# Reshaping a minibinder's interface with a Nocardia HIT domain protein

The target was a HIT domain-containing protein from Nocardia. The surface covered by the binder centered on a strand carrying a valine and three consecutive arginines, bordered by proline-containing loops and a helix with both nonpolar and charged side chains. A 78-residue minibinder lay across this surface with two helices. All structures and binding outcomes described here were predicted by computation, and none was measured in the laboratory.

Target sequence: MSSSDGAVIVNPIGSQQLLLPLDWPNESVQLDSTTHRDSPTSPDPACIFCRHSDPSVNTVVRRRGTMYARLDNYPASKGHIEIVPFRHILSFFDMTERETRDLHILAQTMRDTLDVKYRPDGFTIGVNDGSAAGRTVPHLHLHIIPRWHGDVPDPRGGIRRVFSECDPDSWS

Starting binder: DDDDKSPANLDAIEDLEFLLLAAADIGDDGDPDDIEDLEFLISHYEARLKQTKKRRQRRIIKRIISTLKSKLRRARAQ

Backbone model:
Amino acid sequence: MSSSDGAVIVNPIGSQQLLLPLDWPNESVQLDSTTHRDSPTSPDPACIFCRHSDPSVNTVVRRRGTMYARLDNYPASKGHIEIVPFRHILSFFDMTERETRDLHILAQTMRDTLDVKYRPDGFTIGVNDGSAAGRTVPHLHLHIIPRWHGDVPDPRGGIRRVFSECDPDSWS
Amino acid sequence: DDDDKSPANLDAIEDLEFLLLAAADIGDDGDPDDIEDLEFLISHYEARLKQTKKRRQRRIIKRIISTLKSKLRRARAQ
């Protein structure tokens, strides 16, 4: 399906028009020059992250502008939180510049609070972007997972251990 | 009464103590977004209080709300 010349919202060309011999109204097609691949979606009442005001599904820690921080409901470690945009977007790459700035600032604030409460030795931070990476809720959420020395036998590899073949001993 | 000392309740208490710490740390720096952030959080914890039955948990949530309201009053006075 294409717009008539790239700047319109595209009806199927004419697959509908071709299957429908009646007049196909191309002159009403608007250019879709907006962000087709990255268009934000409307709030979804079934999305737990859009239900940010519902304390039965979200425990909100802090808000910064376009972002809020919440406790993870199934924490990988003590203090595991997520930073989530209020806007219902799917991908880390859909963020505006304001959202990117707010995310980083809120992450710094949360790191400082986590340091006071839990004294972690480090953090694993990341996004599962897309279902192939294991995202199960279709709304961007950045994980901040506190880490301590000894919390696993060998922490080398870090995020590479999403693949079971990760072998840090082979790197030398 | 012994439910207050169950592992699940103690974990919830630890989470609430973290939330109280986070509330206490909200800005003395005059951030222009502080009023909106404080209003959002107050509404959130007031709703949570209505859904919380355990006495110790309710007490900590009330402290969170009181802390946030005090900060909101100060932010509005600036």

Each mutant was compared with the parent, meaning the best design up to that point. Binder residues named below are numbered 51 or lower, and target residues 52 or higher.

## 1. Asp11→Lys

Asp11, in the binder's first helix, had no lasting contact with the target. The swap was computed to be favorable, and the mutant became the parent. Lys11 rested against target Pro75, probably because its longer side chain could span a gap that aspartate could not.

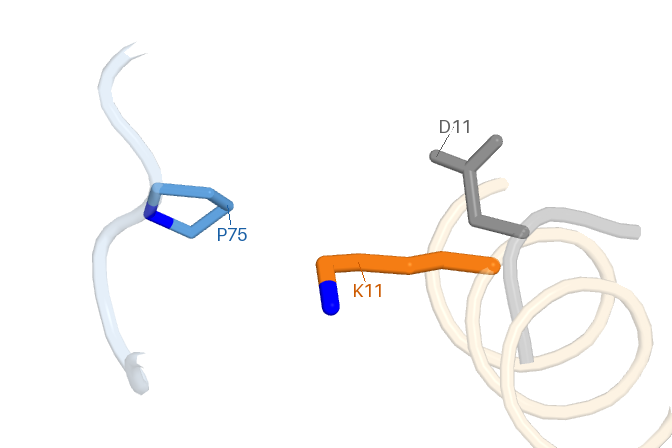
Asp11→Lys beside target Pro75, with the old side chain in gray, the new one in orange and the target in blue. The close-ups each come from a single predicted structure, whose polar contacts are dashed; the text follows the consensus of the predictions, so the two can differ.

## 2. Ile26→Asn + Glu36→Ser

Ile26, in a binder loop, lay against target Arg62, while Glu36 in the second helix formed a salt bridge with Arg63. This mutant was expected to be a much weaker binder and was dropped. Both contacts largely vanished, and the binder shifted on the target. Losing nonpolar packing, a charge pair or both could have been responsible.

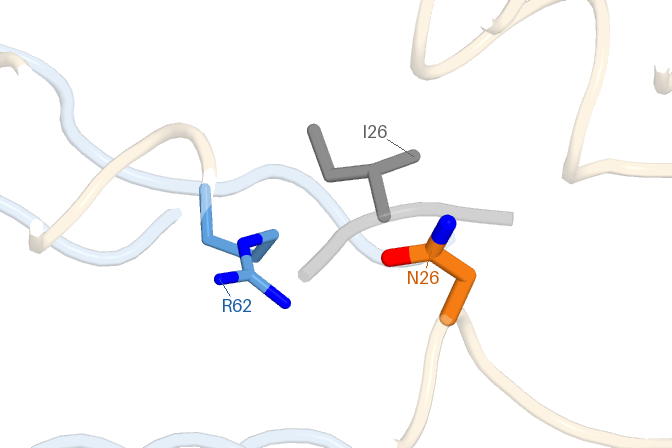
Ile26→Asn beside target Arg62.

## 3. Asp25→Gln + Arg48→Lys

Asp25, in the first helix, only grazed target Arg62 and Thr113. Arg48, in the second, touched Pro55 and hydrogen-bonded to Thr59. Together the swaps were predicted to be beneficial, and both were kept. Gln25 packed against Thr113 and hydrogen-bonded to it, while Lys48 preserved arginine's contacts. Glutamine's extra reach offered a plausible explanation, but neither swap was tested alone.

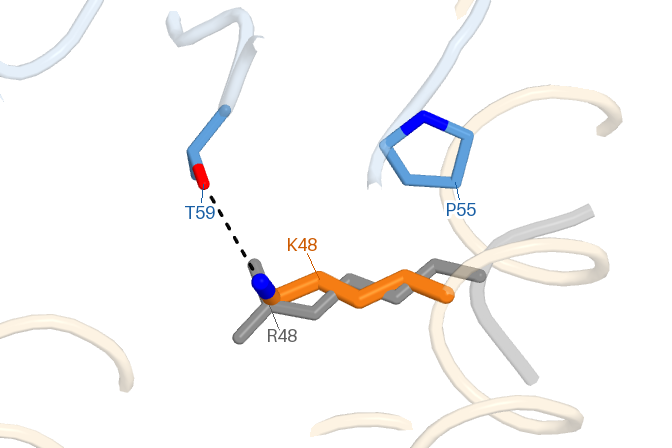
Arg48→Lys with target Pro55 and Thr59.

## 4. Glu14→Asp + Lys48→Met

Glu14, in the first helix, paired with target Lys78 and leaned on Tyr118, and Lys48 contacted Pro55 and Thr59. The combination was predicted to be neutral, so the parent stayed. Asp14 switched its salt bridge to Lys117 and hydrogen-bonded to Tyr118. Met48 still touched Pro55 but lost the bond to Thr59. Gains and losses may have canceled out.

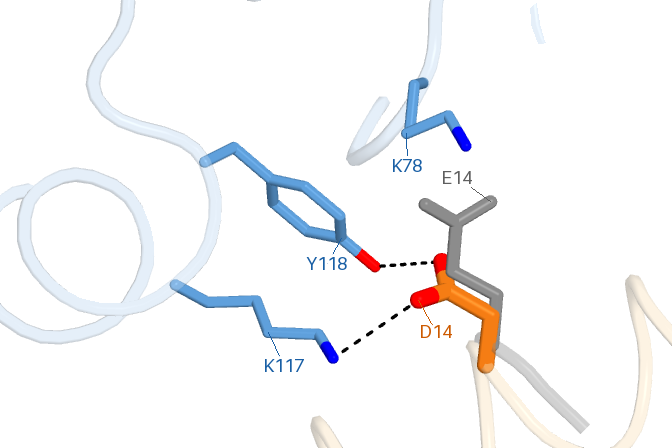
Glu14→Asp among target Lys78, Lys117 and Tyr118.

## 5. Leu19→Ala

Leu19, in the first helix, nestled against target Thr59, Val61 and Leu71. The alanine mutant was expected to be a stronger binder and became the parent. Ala19 scarcely reached Val61, but binder Lys11 gained a hydrogen bond to the Asp72 backbone and contact with Asn73, and binder Glu14 bonded to Tyr118. Salt bridges to Lys117 and Arg63 were lost. A smaller side chain may have let the helix settle more comfortably, with benefits away from the swap itself.

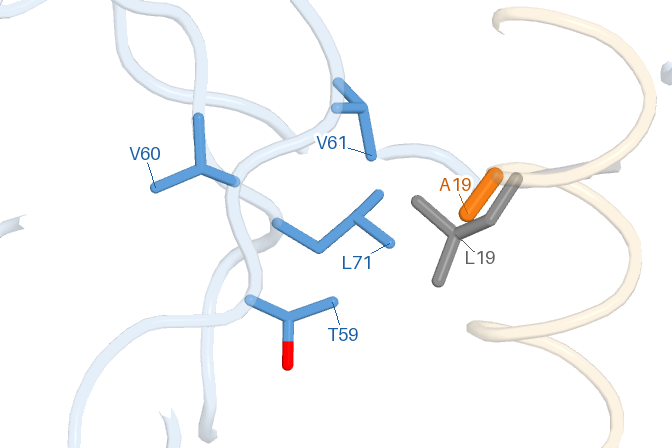
Leu19→Ala with target Thr59, Val60, Val61 and Leu71.

## 6. Leu21→Phe

From the first helix, Leu21 touched Thr113, Val116 and Lys117 on the target's helix. This swap was computed to make little difference and was not kept. Phe21 met the same partners, while hydrogen bonds from binder Glu14 and Gln25 disappeared. The site apparently had room for a ring without rewarding it.

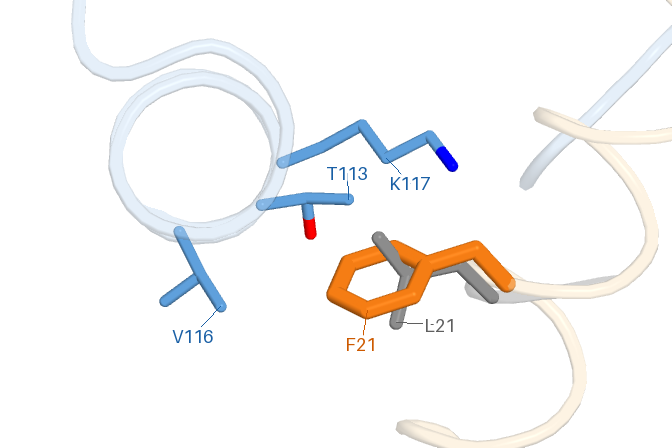
Leu21→Phe facing target Thr113, Val116 and Lys117.

## 7. Leu21→His

The same leucine, still lying along the target's helix, was exchanged for a polar ring. The predicted effect was neutral, and leucine remained. His21 contacted Val116 and Lys117 and hydrogen-bonded to the Thr113 backbone. That bond may have compensated for reduced nonpolar contact.

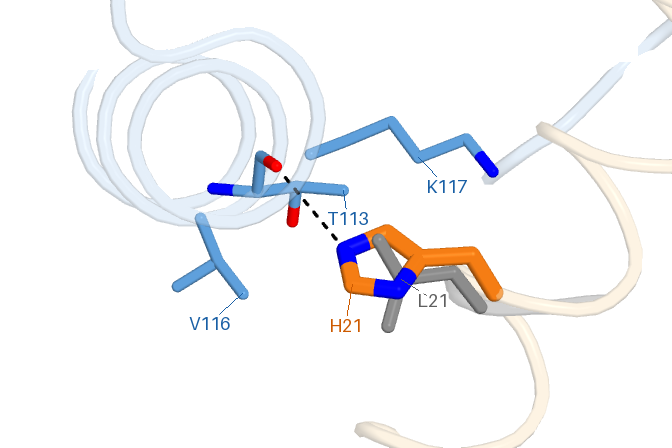
Leu21→His facing target Thr113, Val116 and Lys117.

## 8. Lys11→Arg

In the parent, Lys11 bonded to the backbone of target Asp72 and lay against Asn73 and Pro75. Arginine was computed to be unfavorable, so lysine stayed. Despite carrying the same charge, Arg11 made no persistent target contact. Its broad guanidinium group may have fitted this loop less well than lysine's compact amino group.

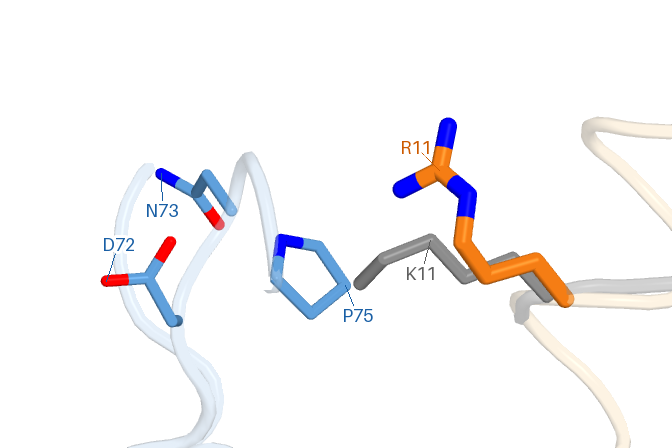
Lys11→Arg near target Asp72, Asn73 and Pro75.

## 9. Asp37→Glu

Asp37, in the second helix, formed a salt bridge with target Arg62, touched Arg63 and bonded to its backbone. Lengthening this acid was predicted to be neutral, leaving the parent unchanged. Glu37 kept those interactions and added packing against Arg62. The flexible arginine side chains probably accommodated either length.

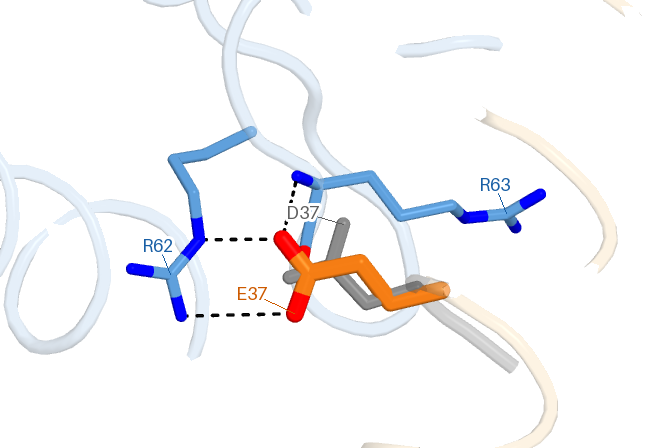
Asp37→Glu with target Arg62 and Arg63.

## 10. Glu36→Lys

Glu36 lay alongside target Arg63 and paired with its charge. The charge-reversed mutant was expected to bind about as well as the parent and was not adopted. Lys36 hardly touched Arg63. The salt bridge thus seemed to contribute little, as often happens when water competes for both partners.

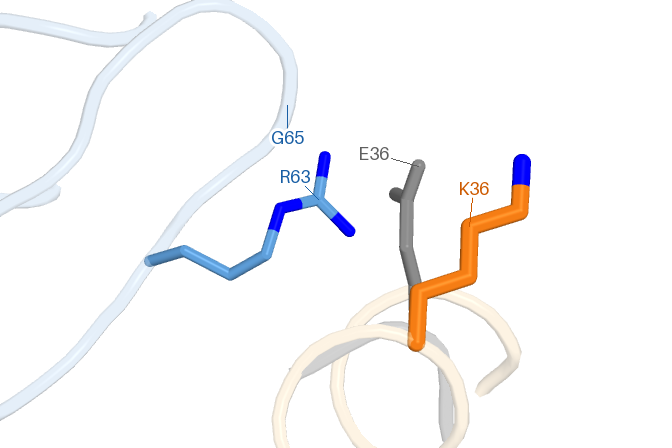
Glu36→Lys near target Arg63 and Gly65.

## 11. Lys48→Leu

In this parent, Lys48 rested on target Pro55 and hydrogen-bonded to its backbone. Leucine was predicted to be deleterious and was set aside. It touched the proline but could not supply the bond, and binder Asp33 lost its salt bridge to Arg64. Methionine had also lacked a hydrogen bond yet was tolerated alongside Glu14→Asp, so leucine's shorter, branched shape may have mattered too.

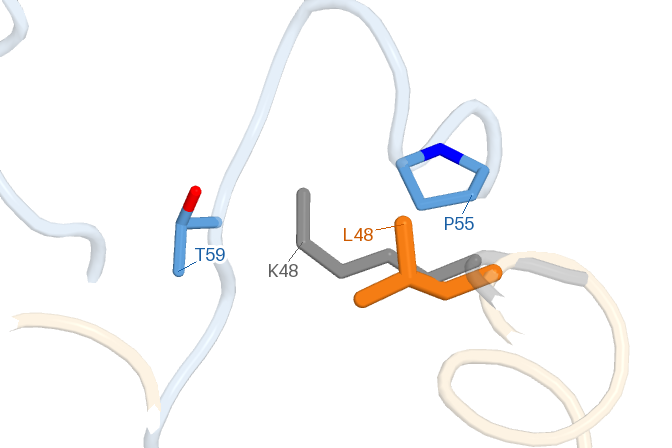
Lys48→Leu with target Pro55 and Thr59.

## 12. Lys48→Ile

Isoleucine, which branches closer to the backbone, next replaced the lysine that engaged target Pro55. This mutant was expected to be a weaker binder, and Lys48 was retained. Ile48 touched Pro55 without bonding to it, and binder Lys11 lost its hold on Asp72 and Asn73. The series suggested a preference at position 48 for a long, flexible side chain, perhaps helped by a hydrogen-bonding tip.

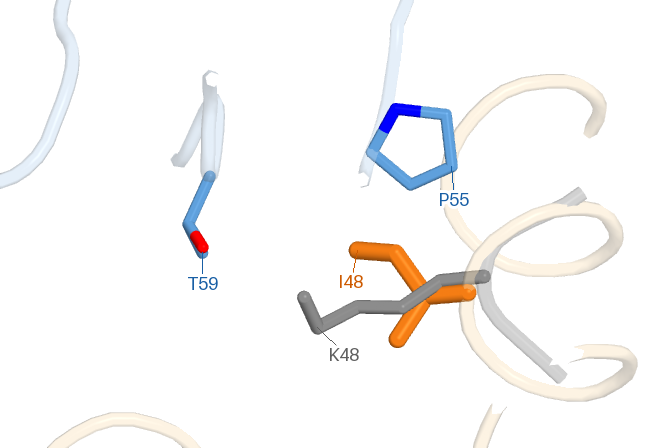
Lys48→Ile with target Pro55 and Thr59.

## 13. Gln51→His

Gln51, in the second helix, touched target Pro55 and Ser56 and bonded to the Ser56 backbone. Computed binding was essentially unchanged, and glutamine stayed. His51 only brushed Pro55, but binder Lys48 gained packing and a hydrogen bond with Thr59, which may have offset the loss.

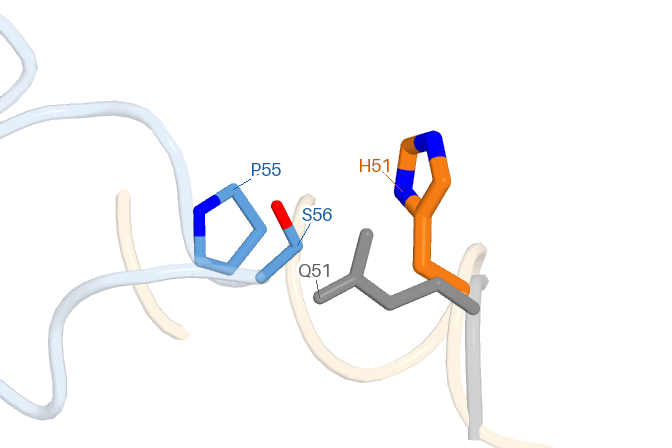
Gln51→His beside target Pro55 and Ser56.

## 14. Glu36→Gly

This swap removed the side chain that paired with target Arg63. It was predicted to be neutral and was not carried forward. Gly36 made almost no contact with Arg63, while binder Phe40 picked up His52. With both lysine and glycine tolerated here, Ile26→Asn became the likelier cause of mutant 2's decline, although that swap was never isolated and the parent had since changed.

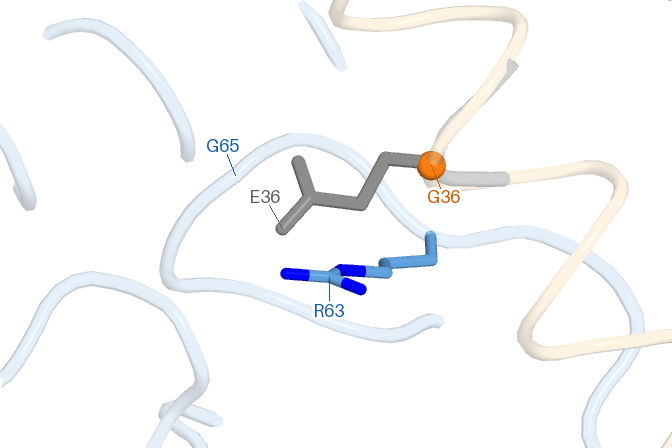
Glu36→Gly near target Arg63 and Gly65.

## 15. Leu41→Phe

Leu41, in the second helix, sat against target Val60 and Val61. Phenylalanine was computed to be strongly unfavorable and was rejected. The ring reached Arg62 and Arg63 as well as both valines, but binder Asp33 lost its contacts with Arg64, and Glu36 no longer packed against Arg63. The added bulk probably crowded the central strand and disturbed the surrounding fit.

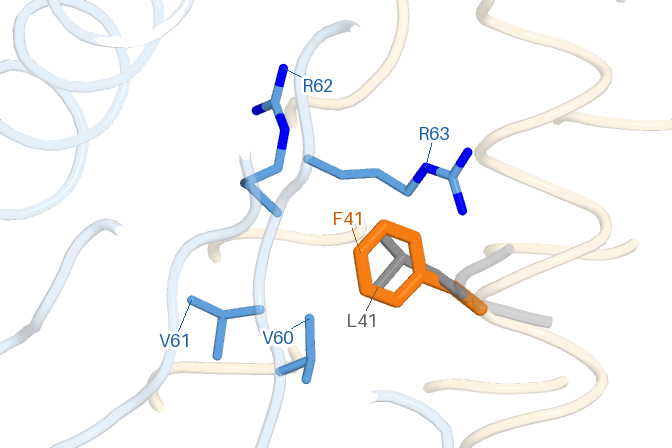
Leu41→Phe against target Val60, Val61, Arg62 and Arg63.

## The resulting design

The best design was mutant 5, carrying Asp11→Lys + Leu19→Ala + Asp25→Gln + Arg48→Lys. It was expected to be a much stronger binder than the starting design, and its interface was modeled with confidence.

Final binder: DDDDKSPANLKAIEDLEFALLAAAQIGDDGDPDDIEDLEFLISHYEAKLKQTKKRRQRRIIKRIISTLKSKLRRARAQ

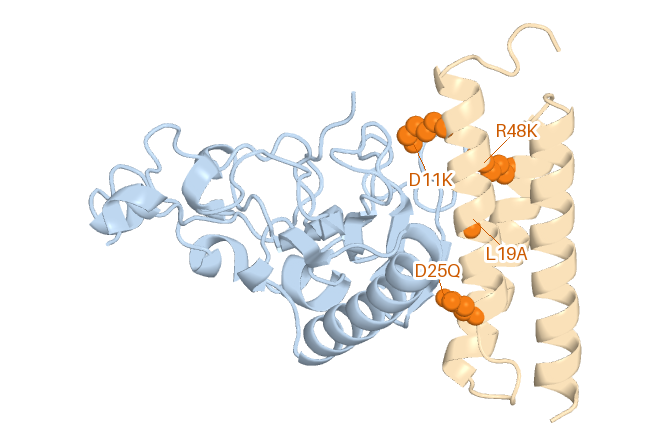
The final complex, with the target in pale blue, the binder in pale orange and the side chains that differ from the start as orange spheres.

## What this target wants from a binder

The predictions favored a nonpolar center with closely fitted polar contacts around it. Binder Phe18 lay among target Val61, Leu71 and the helix spanning Met110 to Tyr118. Binder Phe40, Leu41 and His44 gathered around Val60, whose backbone bonded to His44 and Tyr45. Of these binder residues only Leu41 was varied, so the importance of the others was inferred from contacts alone.

Around that center, the predictions favored lysine at binder position 11 for the target's Asp72 to Pro75 loop, small alanine at 19 and leucine at 41. Glutamine at 25 and lysine at 48 were favored as a pair. Either acid at 37 suited target Arg62, and a nonpolar residue at 26 probably did too. Positions 21, 36 and 51 tolerated the single swaps tried there without predicted gain.

The predictions argued against arginine at 11, a bulky phenyl ring at 41, branched nonpolar residues at 48, and Ile26→Asn + Glu36→Ser. On this surface, a side chain's fit seemed to matter more than how many target residues it touched.